# Antibody Fv design against PTS cellobiose transporter subunit IIB

Target, PTS cellobiose transporter subunit IIB from Bacillota: MKKVLIICAAGMSSSLIAKKTTDFFKTKNVPIELDATTVSKAPQLIQRGDFDFYLVSPQAKMSYEGLAKEAEKMGLPIDNIPPQSYIPTEAGITSLAKQVFTQLKPQLQAEK

Starting Fv, numbered sequentially along each chain: VH: QVQLVQSGAELKKPGSSVKVSCKASGYNTEYFVINWVKQAPGQGLEWIGRIDIRHGWTHYNQDFKDKATLTVDKSTNTAYMELSSLRSEDTAVYYCARRRKRRFADWGQGTLVTVSS VL: DIQMTQSPSTLSASVGDRVTITCKASENIDDHLSWYQQKPGKAPKLLIYGASTLRTGVPSRFSGSGSGTDFTLTISSLQPDDFATYYCGQANPDSATFGQGTKVEVK

The predicted pose of the binder on its target:
Amino acid sequence: MKKVLIICAAGMSSSLIAKKTTDFFKTKNVPIELDATTVSKAPQLIQRGDFDFYLVSPQAKMSYEGLAKEAEKMGLPIDNIPPQSYIPTEAGITSLAKQVFTQLKPQLQAEK
Amino acid sequence: QVQLVQSGAELKKPGSSVKVSCKASGYNTEYFVINWVKQAPGQGLEWIGRIDIRHGWTHYNQDFKDKATLTVDKSTNTAYMELSSLRSEDTAVYYCARRRKRRFADWGQGTLVTVSS
Amino acid sequence: DIQMTQSPSTLSASVGDRVTITCKASENIDDHLSWYQQKPGKAPKLLIYGASTLRTGVPSRFSGSGSGTDFTLTISSLQPDDFATYYCGQANPDSATFGQGTKVEVK
Repeated sequence: MKKVLIICAAGMSSSLIAKKTTDFFKTKNVPIELDATTVSKAPQLIQRGDFDFYLVSPQAKMSYEGLAKEAEKMGLPIDNIPPQSYIPTEAGITSLAKQVFTQLKPQLQAEK
Repeated sequence: QVQLVQSGAELKKPGSSVKVSCKASGYNTEYFVINWVKQAPGQGLEWIGRIDIRHGWTHYNQDFKDKATLTVDKSTNTAYMELSSLRSEDTAVYYCARRRKRRFADWGQGTLVTVSS
Repeated sequence: DIQMTQSPSTLSASVGDRVTITCKASENIDDHLSWYQQKPGKAPKLLIYGASTLRTGVPSRFSGSGSGTDFTLTISSLQPDDFATYYCGQANPDSATFGQGTKVEVK
């Protein structure tokens, strides 16, 4: 199971998007799970190292560089979510799932 | 497969410098954080510092701050370590290693640097 | 700086023996401890991370335990391939330190 953390300014939207994208991967039998947190909590969660990929919501883009420094210390990838992927519609969730799968596909195949 | 391939052995005179390379290949190489580790003959492992490929951000062990300089060429996914003002105590095998979370998951094969008069 | 102290420094053992190596950290590192195996002329190889998680492909005769400051690597039945030097290590976000190593050699 690979774990992804969405980092946002507002927790409610990110929790819904994380849940829907996790459910999308479940329907495809892909072992990827998403969770969500806020910018203020993210540095501690990155330092714990429980996640394989970090995503920064469009509303939290100004925090990206500081969060990237924390993820870099741990050797883990981090990216911004495009606004069109941060919408809890079928099209938005599919787009986000594609971004996540593209990043994690090599790791899933390598199993390391 | 993640691989780290280092440059070959170096024989150097005291006072000179040496630049060791570490080429990363595999998946997600732009997110790699390359750490450098010294192993003197018959000795253990000593951390030198780290550099990320994507941004070139560095952090050094204070004991090596004036000895080692870390750089990266992100177009080739290659990290470099330059050792300056070489002395006999700099004779060692130098490893590069990829950090993943709180561990060094992948290691290069090592580069022997020998400093002799 | 977090100091890592291994014992013993050298261990003589025979094939089939149970081998135990200990590692003590100078301060609490939770379960953020790794074990590495190194054979002469080769790079270190990660065996165990998170104190007790075996890396994929590592034989089940290897196990790790501990948390906080005291950690143990155990080889339940030593095999010829296991004669090597073992290092514990920690890598917090800003540094890394290793134990001095334990050489496991033929009795």

All structures and outcomes here are computational predictions, not measurements.

## The heavy-chain CDR-H2 and CDR-H3 loops

With heavy-chain Trp57Leu, predicted affinity stays essentially flat. The tryptophan in CDR-H2 lies against target Glu65, Lys69 and Glu72, whereas leucine only grazes Lys69. The large ring seems dispensable, though new CDR-H1 contacts may offset its loss. The starting Fv remains the working design.

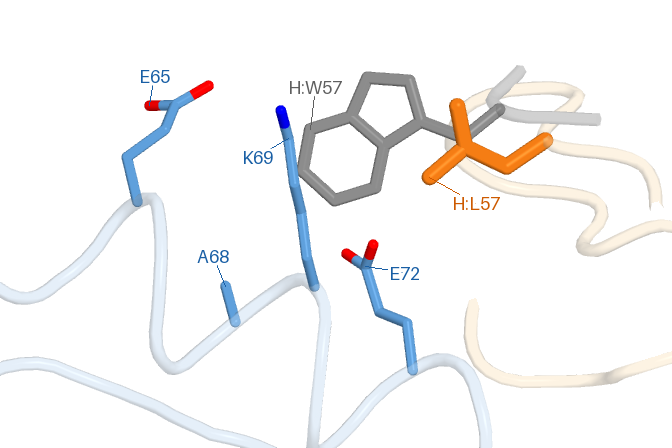
Heavy-chain Trp57Leu beside target Glu65, Lys69 and Glu72, with the old side chain gray, the new one orange and target residues blue. Here and below, any dashes link polar atoms that lie close in one sampled model; the text goes by what most predictions agree on, which may be fewer bonds.

Heavy-chain Arg100Tyr is predicted to far outperform the working design, and replaces it. The CDR-H3 arginine forms a salt bridge with target Asp52 and a hydrogen bond to Gln107, but sits near the positive Lys2. Tyrosine hydrogen-bonds to both partners and also rests on Leu76. Relieving repulsion while covering a hydrophobic residue probably outweighs the lost salt bridge.

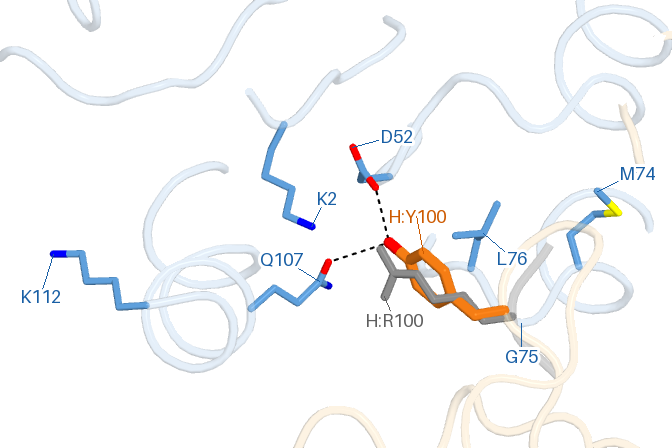
Heavy-chain Arg100Tyr with target Lys2, Asp52, Leu76 and Gln107.

Heavy-chain Asp52Glu improves modelled binding and is carried forward. Both acids at this CDR-H2 position sit near the like charge of target Glu72, while light-chain Pro93 shifts from target Gln47 to Lys73. The longer side chain may place its charge more comfortably, but the contacts give no clear explanation.

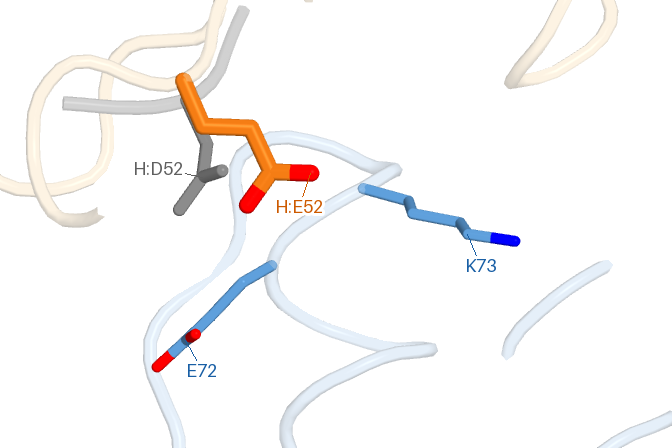
Heavy-chain Asp52Glu with target Glu72 and Lys73.

## Helix contacts from CDR-H1 and CDR-L3

For heavy-chain Tyr27Val, computed affinity is lower than for the working design. The CDR-H1 tyrosine covers target Pro106 and Gln107, but valine reaches only Pro106. It is probably too small to span this helical surface.

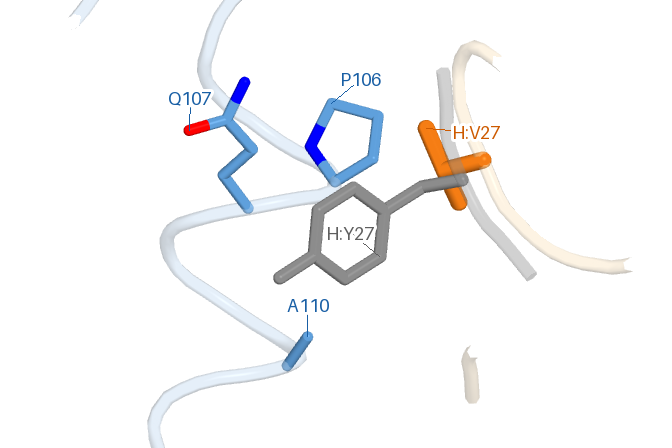
Heavy-chain Tyr27Val with target Pro106, Gln107 and Ala110.

Predicted binding by the light-chain Pro93Glu variant trails that of the working design. The CDR-L3 proline leans on target Lys73; glutamate touches Gln47 instead and makes no salt bridge with the lysine. Giving up proline's backbone constraint may also loosen the loop.

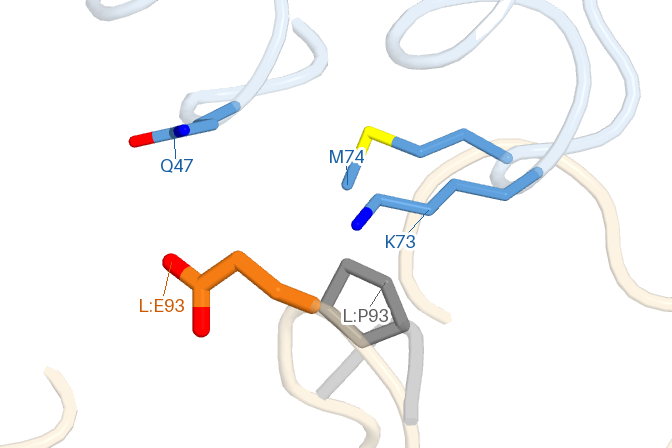
Light-chain Pro93Glu with target Gln47, Lys73 and Met74.

Heavy-chain Tyr31Lys yields a binder expected to grip the target far less firmly. The CDR-H1 tyrosine contacts target Glu72, Leu76 and Pro77, and lysine keeps only Pro77. A flexible, charged side chain seems poorly suited to this partly hydrophobic patch, even with Glu72 nearby.

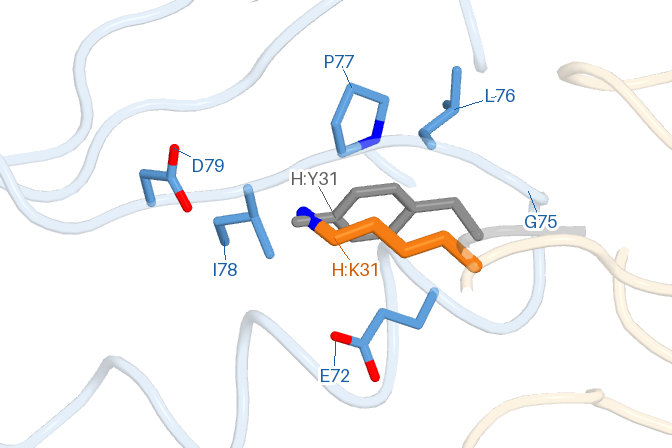
Heavy-chain Tyr31Lys with target Glu72, Leu76 and Pro77.

Heavy-chain Tyr27Met sends predicted affinity down. Like valine, methionine keeps target Pro106 and loses Gln107. Heavy-chain Tyr31 also slips off target Leu76, although heavy-chain Asn28 gains a hydrogen bond to the target's Gln103 backbone. A longer hydrophobic chain apparently cannot replace the flat ring.

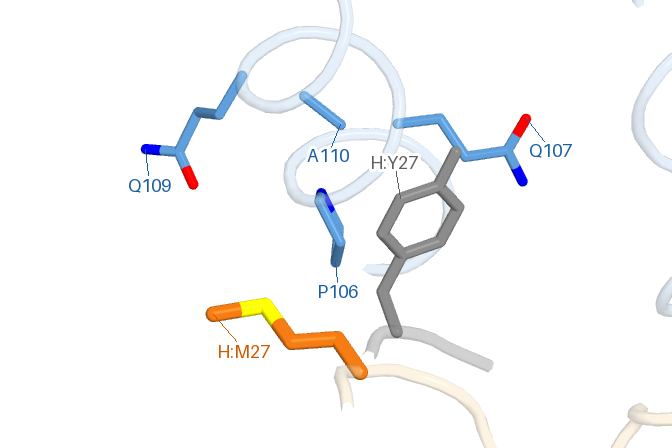
Heavy-chain Tyr27Met with target Pro106, Gln107 and Ala110.

## Polar and aromatic contacts of the heavy chain

The variant combining heavy-chain Arg54Ala and Tyr100Leu is predicted to underperform the working design. Alanine gives up a CDR-H2 salt bridge with target Glu72. Leucine cannot make tyrosine's hydrogen bond to target Asp52 and only brushes Met74, Gly75 and Leu76. Either loss could be responsible.

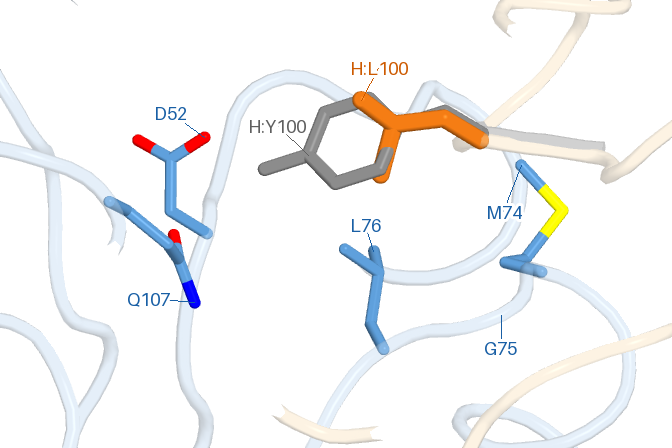
Heavy-chain Tyr100Leu with target Asp52, Met74, Gly75 and Leu76.

Heavy-chain Tyr27Phe leaves modelled binding about unchanged and is not adopted. Phenylalanine retains target Pro106 and Gln107 and also touches Ala110. Alongside valine and methionine, this suggests that the aromatic ring matters and the hydroxyl adds little.

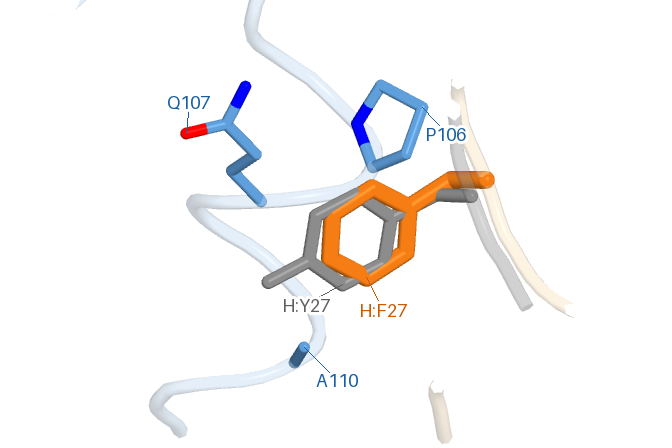
Heavy-chain Tyr27Phe with target Pro106, Gln107 and Ala110.

With heavy-chain Arg102His, computed affinity is similar to that of the working design, which is kept. Histidine reproduces arginine's hydrogen bond to the target's Gln47 backbone and its contact with Met74. Nearby, CDR-H3 gains backbone hydrogen bonds to the target while light-chain Asp94 loses its salt bridge with target Lys73. Position 102 seems not to require a full positive charge.

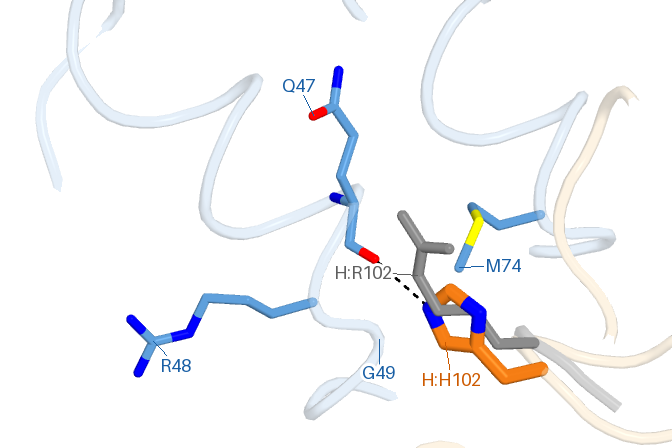
Heavy-chain Arg102His with target Gln47, Arg48 and Met74.

## CDR-L3 and the target surface from Glu72 to Pro77

Predicted binding by the light-chain Ala91Leu and Asn92Thr variant surpasses that of the working design, so both mutations are carried forward. Neither position contacts the target steadily, before or after, though neighboring Pro93 moves from target Lys73 to Gln47. The pair may reshape or support CDR-L3, but the contacts do not establish this, and neither mutation can be credited alone.

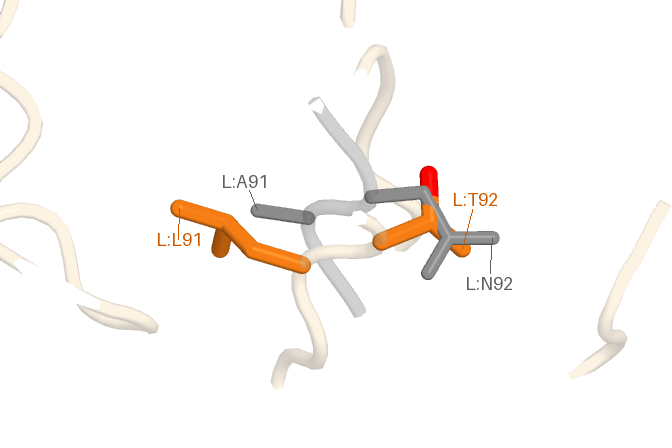
Light-chain Ala91Leu and Asn92Thr, with no target residue close enough to be drawn.

Heavy-chain Asn28Leu gives a binder expected to hold the target about as firmly, and the working design stays as it is. This CDR-H1 position trades a hydrogen bond to target Gln103 for packing against Pro77 and Gln107. The two kinds of contact appear roughly interchangeable here.

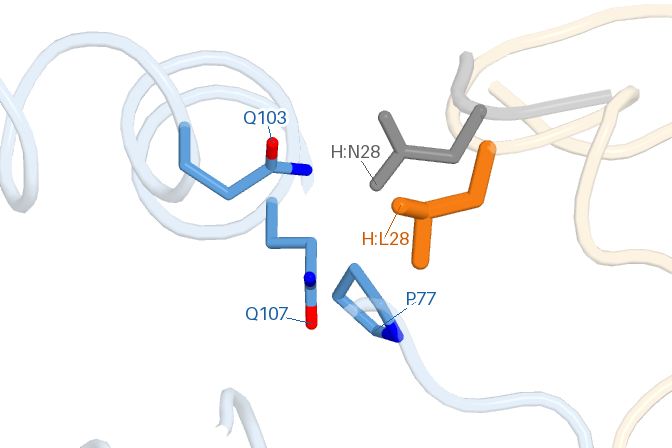
Heavy-chain Asn28Leu with target Pro77, Gln103 and Gln107.

With heavy-chain Tyr31Met and Arg99His together, predicted affinity drops sharply. Methionine keeps target Glu72 but loses Leu76 and Pro77, while histidine preserves the CDR-H3 arginine's contact with Met74. Heavy-chain Val33 and Glu52 also come away from target Lys73, and heavy-chain Asn28 loses its hydrogen bond. The disturbance spans several loops and cannot be assigned to one mutation.

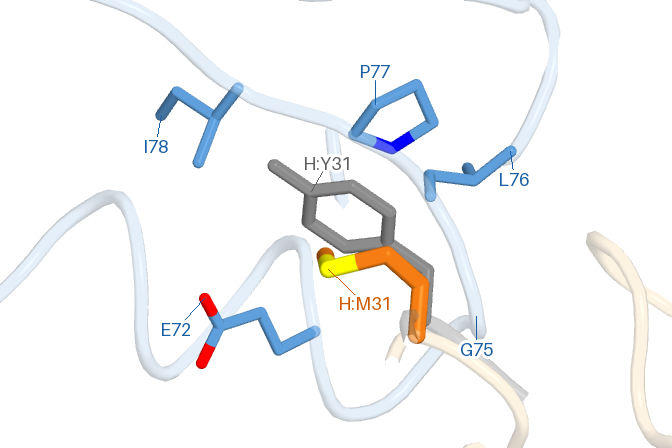
Heavy-chain Tyr31Met with target Glu72, Leu76 and Pro77.

The heavy-chain Tyr27Gly and Arg99Pro variant is predicted to fall far short of the working design. Glycine removes the ring covering target Pro106, Gln107 and Ala110, leaving only a faint contact with Pro106. Proline loses target Met74 and may distort CDR-H3. Heavy-chain Asn28, Val33 and Glu52 lose the same contacts as in the previous variant. Both mutations plausibly contribute, in unknown shares.

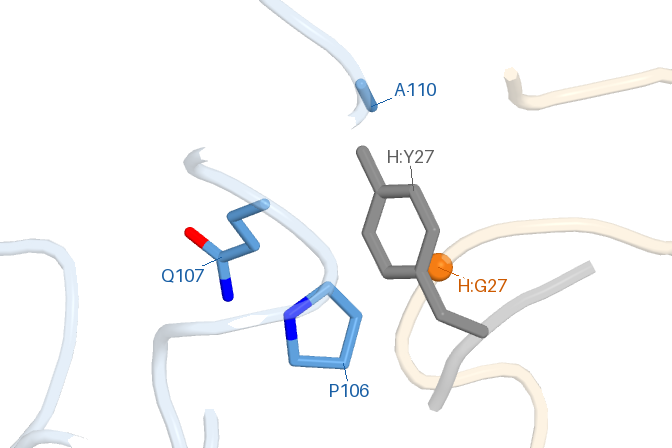
Heavy-chain Tyr27Gly with target Pro106, Gln107 and Ala110.

Heavy-chain Tyr31Leu makes little difference to modelled binding and is not taken up. Leucine loses target Leu76 but holds both Glu72 and Pro77, whereas lysine and methionine each keep just one. An uncharged side chain spanning those two residues may be enough, even without a ring.

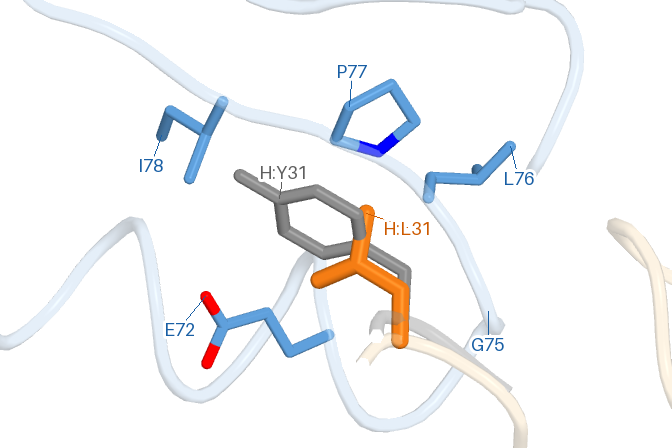
Heavy-chain Tyr31Leu with target Glu72, Leu76 and Pro77.

For light-chain Pro93Tyr, computed affinity is much lower than for the working design. Tyrosine keeps proline's contact with target Gln47, reaches Lys73 and hydrogen-bonds to Glu70, but light-chain Asp94 loses its salt bridge with Lys73. Added contacts do not guarantee a gain. As with glutamate, the cost may lie in disturbing a loop shape that proline maintains.

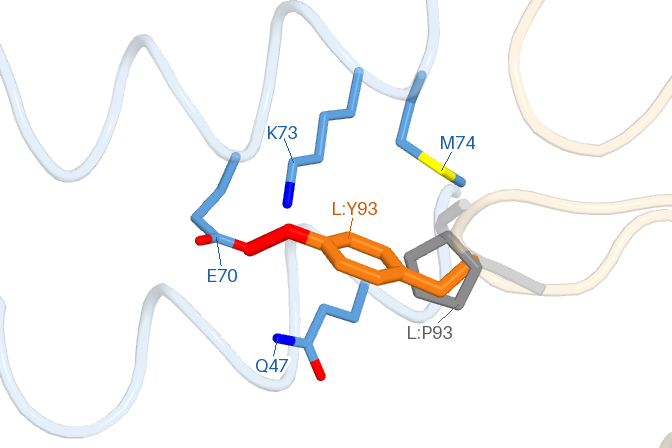
Light-chain Pro93Tyr with target Gln47, Glu70 and Lys73.

Predicted binding by the variant with heavy-chain Tyr100Ser and light-chain Asp94Ser lags far behind that of the working design. Ser100 loses the hydrogen bonds to target Asp52 and Gln107 and only skims Met74 and Leu76. Ser94 gives up the salt bridge with target Lys73, which also loses contact with heavy-chain Val33 and Glu52. Serine seems too short at one site and lacks the charge at the other, but the effects cannot be separated.

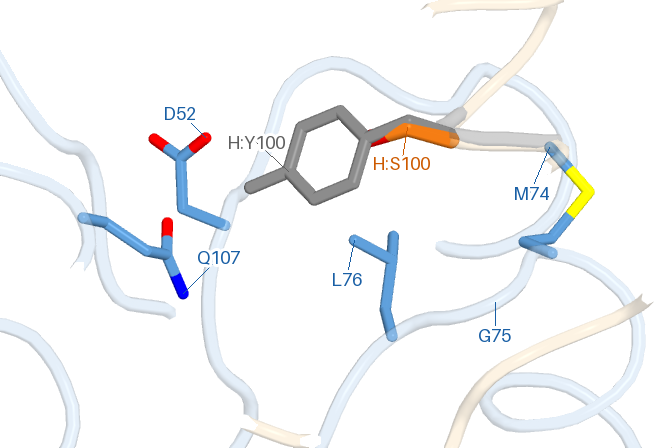
Heavy-chain Tyr100Ser with target Asp52, Met74, Leu76 and Gln107.

## The resulting interface

The best design carries heavy-chain Asp52Glu and Arg100Tyr with light-chain Ala91Leu and Asn92Thr. Its interface is modelled with confidence, and it is predicted to bind far better than the starting Fv.

Final sequence: VH: QVQLVQSGAELKKPGSSVKVSCKASGYNTEYFVINWVKQAPGQGLEWIGRIEIRHGWTHYNQDFKDKATLTVDKSTNTAYMELSSLRSEDTAVYYCARRYKRRFADWGQGTLVTVSS VL: DIQMTQSPSTLSASVGDRVTITCKASENIDDHLSWYQQKPGKAPKLLIYGASTLRTGVPSRFSGSGSGTDFTLTISSLQPDDFATYYCGQLTPDSATFGQGTKVEVK

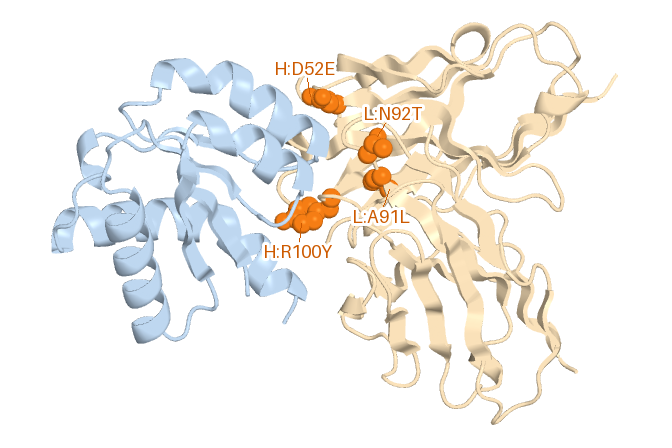
The whole final complex, with the target pale blue, the binder pale orange and side chains that differ from the start as orange spheres.

The predictions favor a binder that covers the target from Glu72 to Pro77 and the helix around Pro106. On the heavy chain, they prefer tyrosine to arginine at 100, bonding to target Asp52 and Gln107 while covering Leu76. They also favor an aromatic ring at 27, tyrosine or leucine at 31, and glutamate over aspartate at 52. Positions 28, 57 and 102 each tolerate the one alternative tried. On the light chain, they favor proline at 93 and the Leu91–Thr92 pair.

The modelled salt bridges join heavy-chain Arg54 to target Glu72, heavy-chain Lys101 to target Asp52, light-chain Asp30 and Asp31 to target Arg48, and light-chain Asp94 to target Lys73, though none is tested by a single mutation. The predictions argue against non-aromatic residues at heavy-chain 27, lysine at heavy-chain 31, and glutamate or tyrosine at light-chain 93. Replacing heavy-chain Arg99 or Tyr100 also looks risky, although that evidence comes only from paired mutations.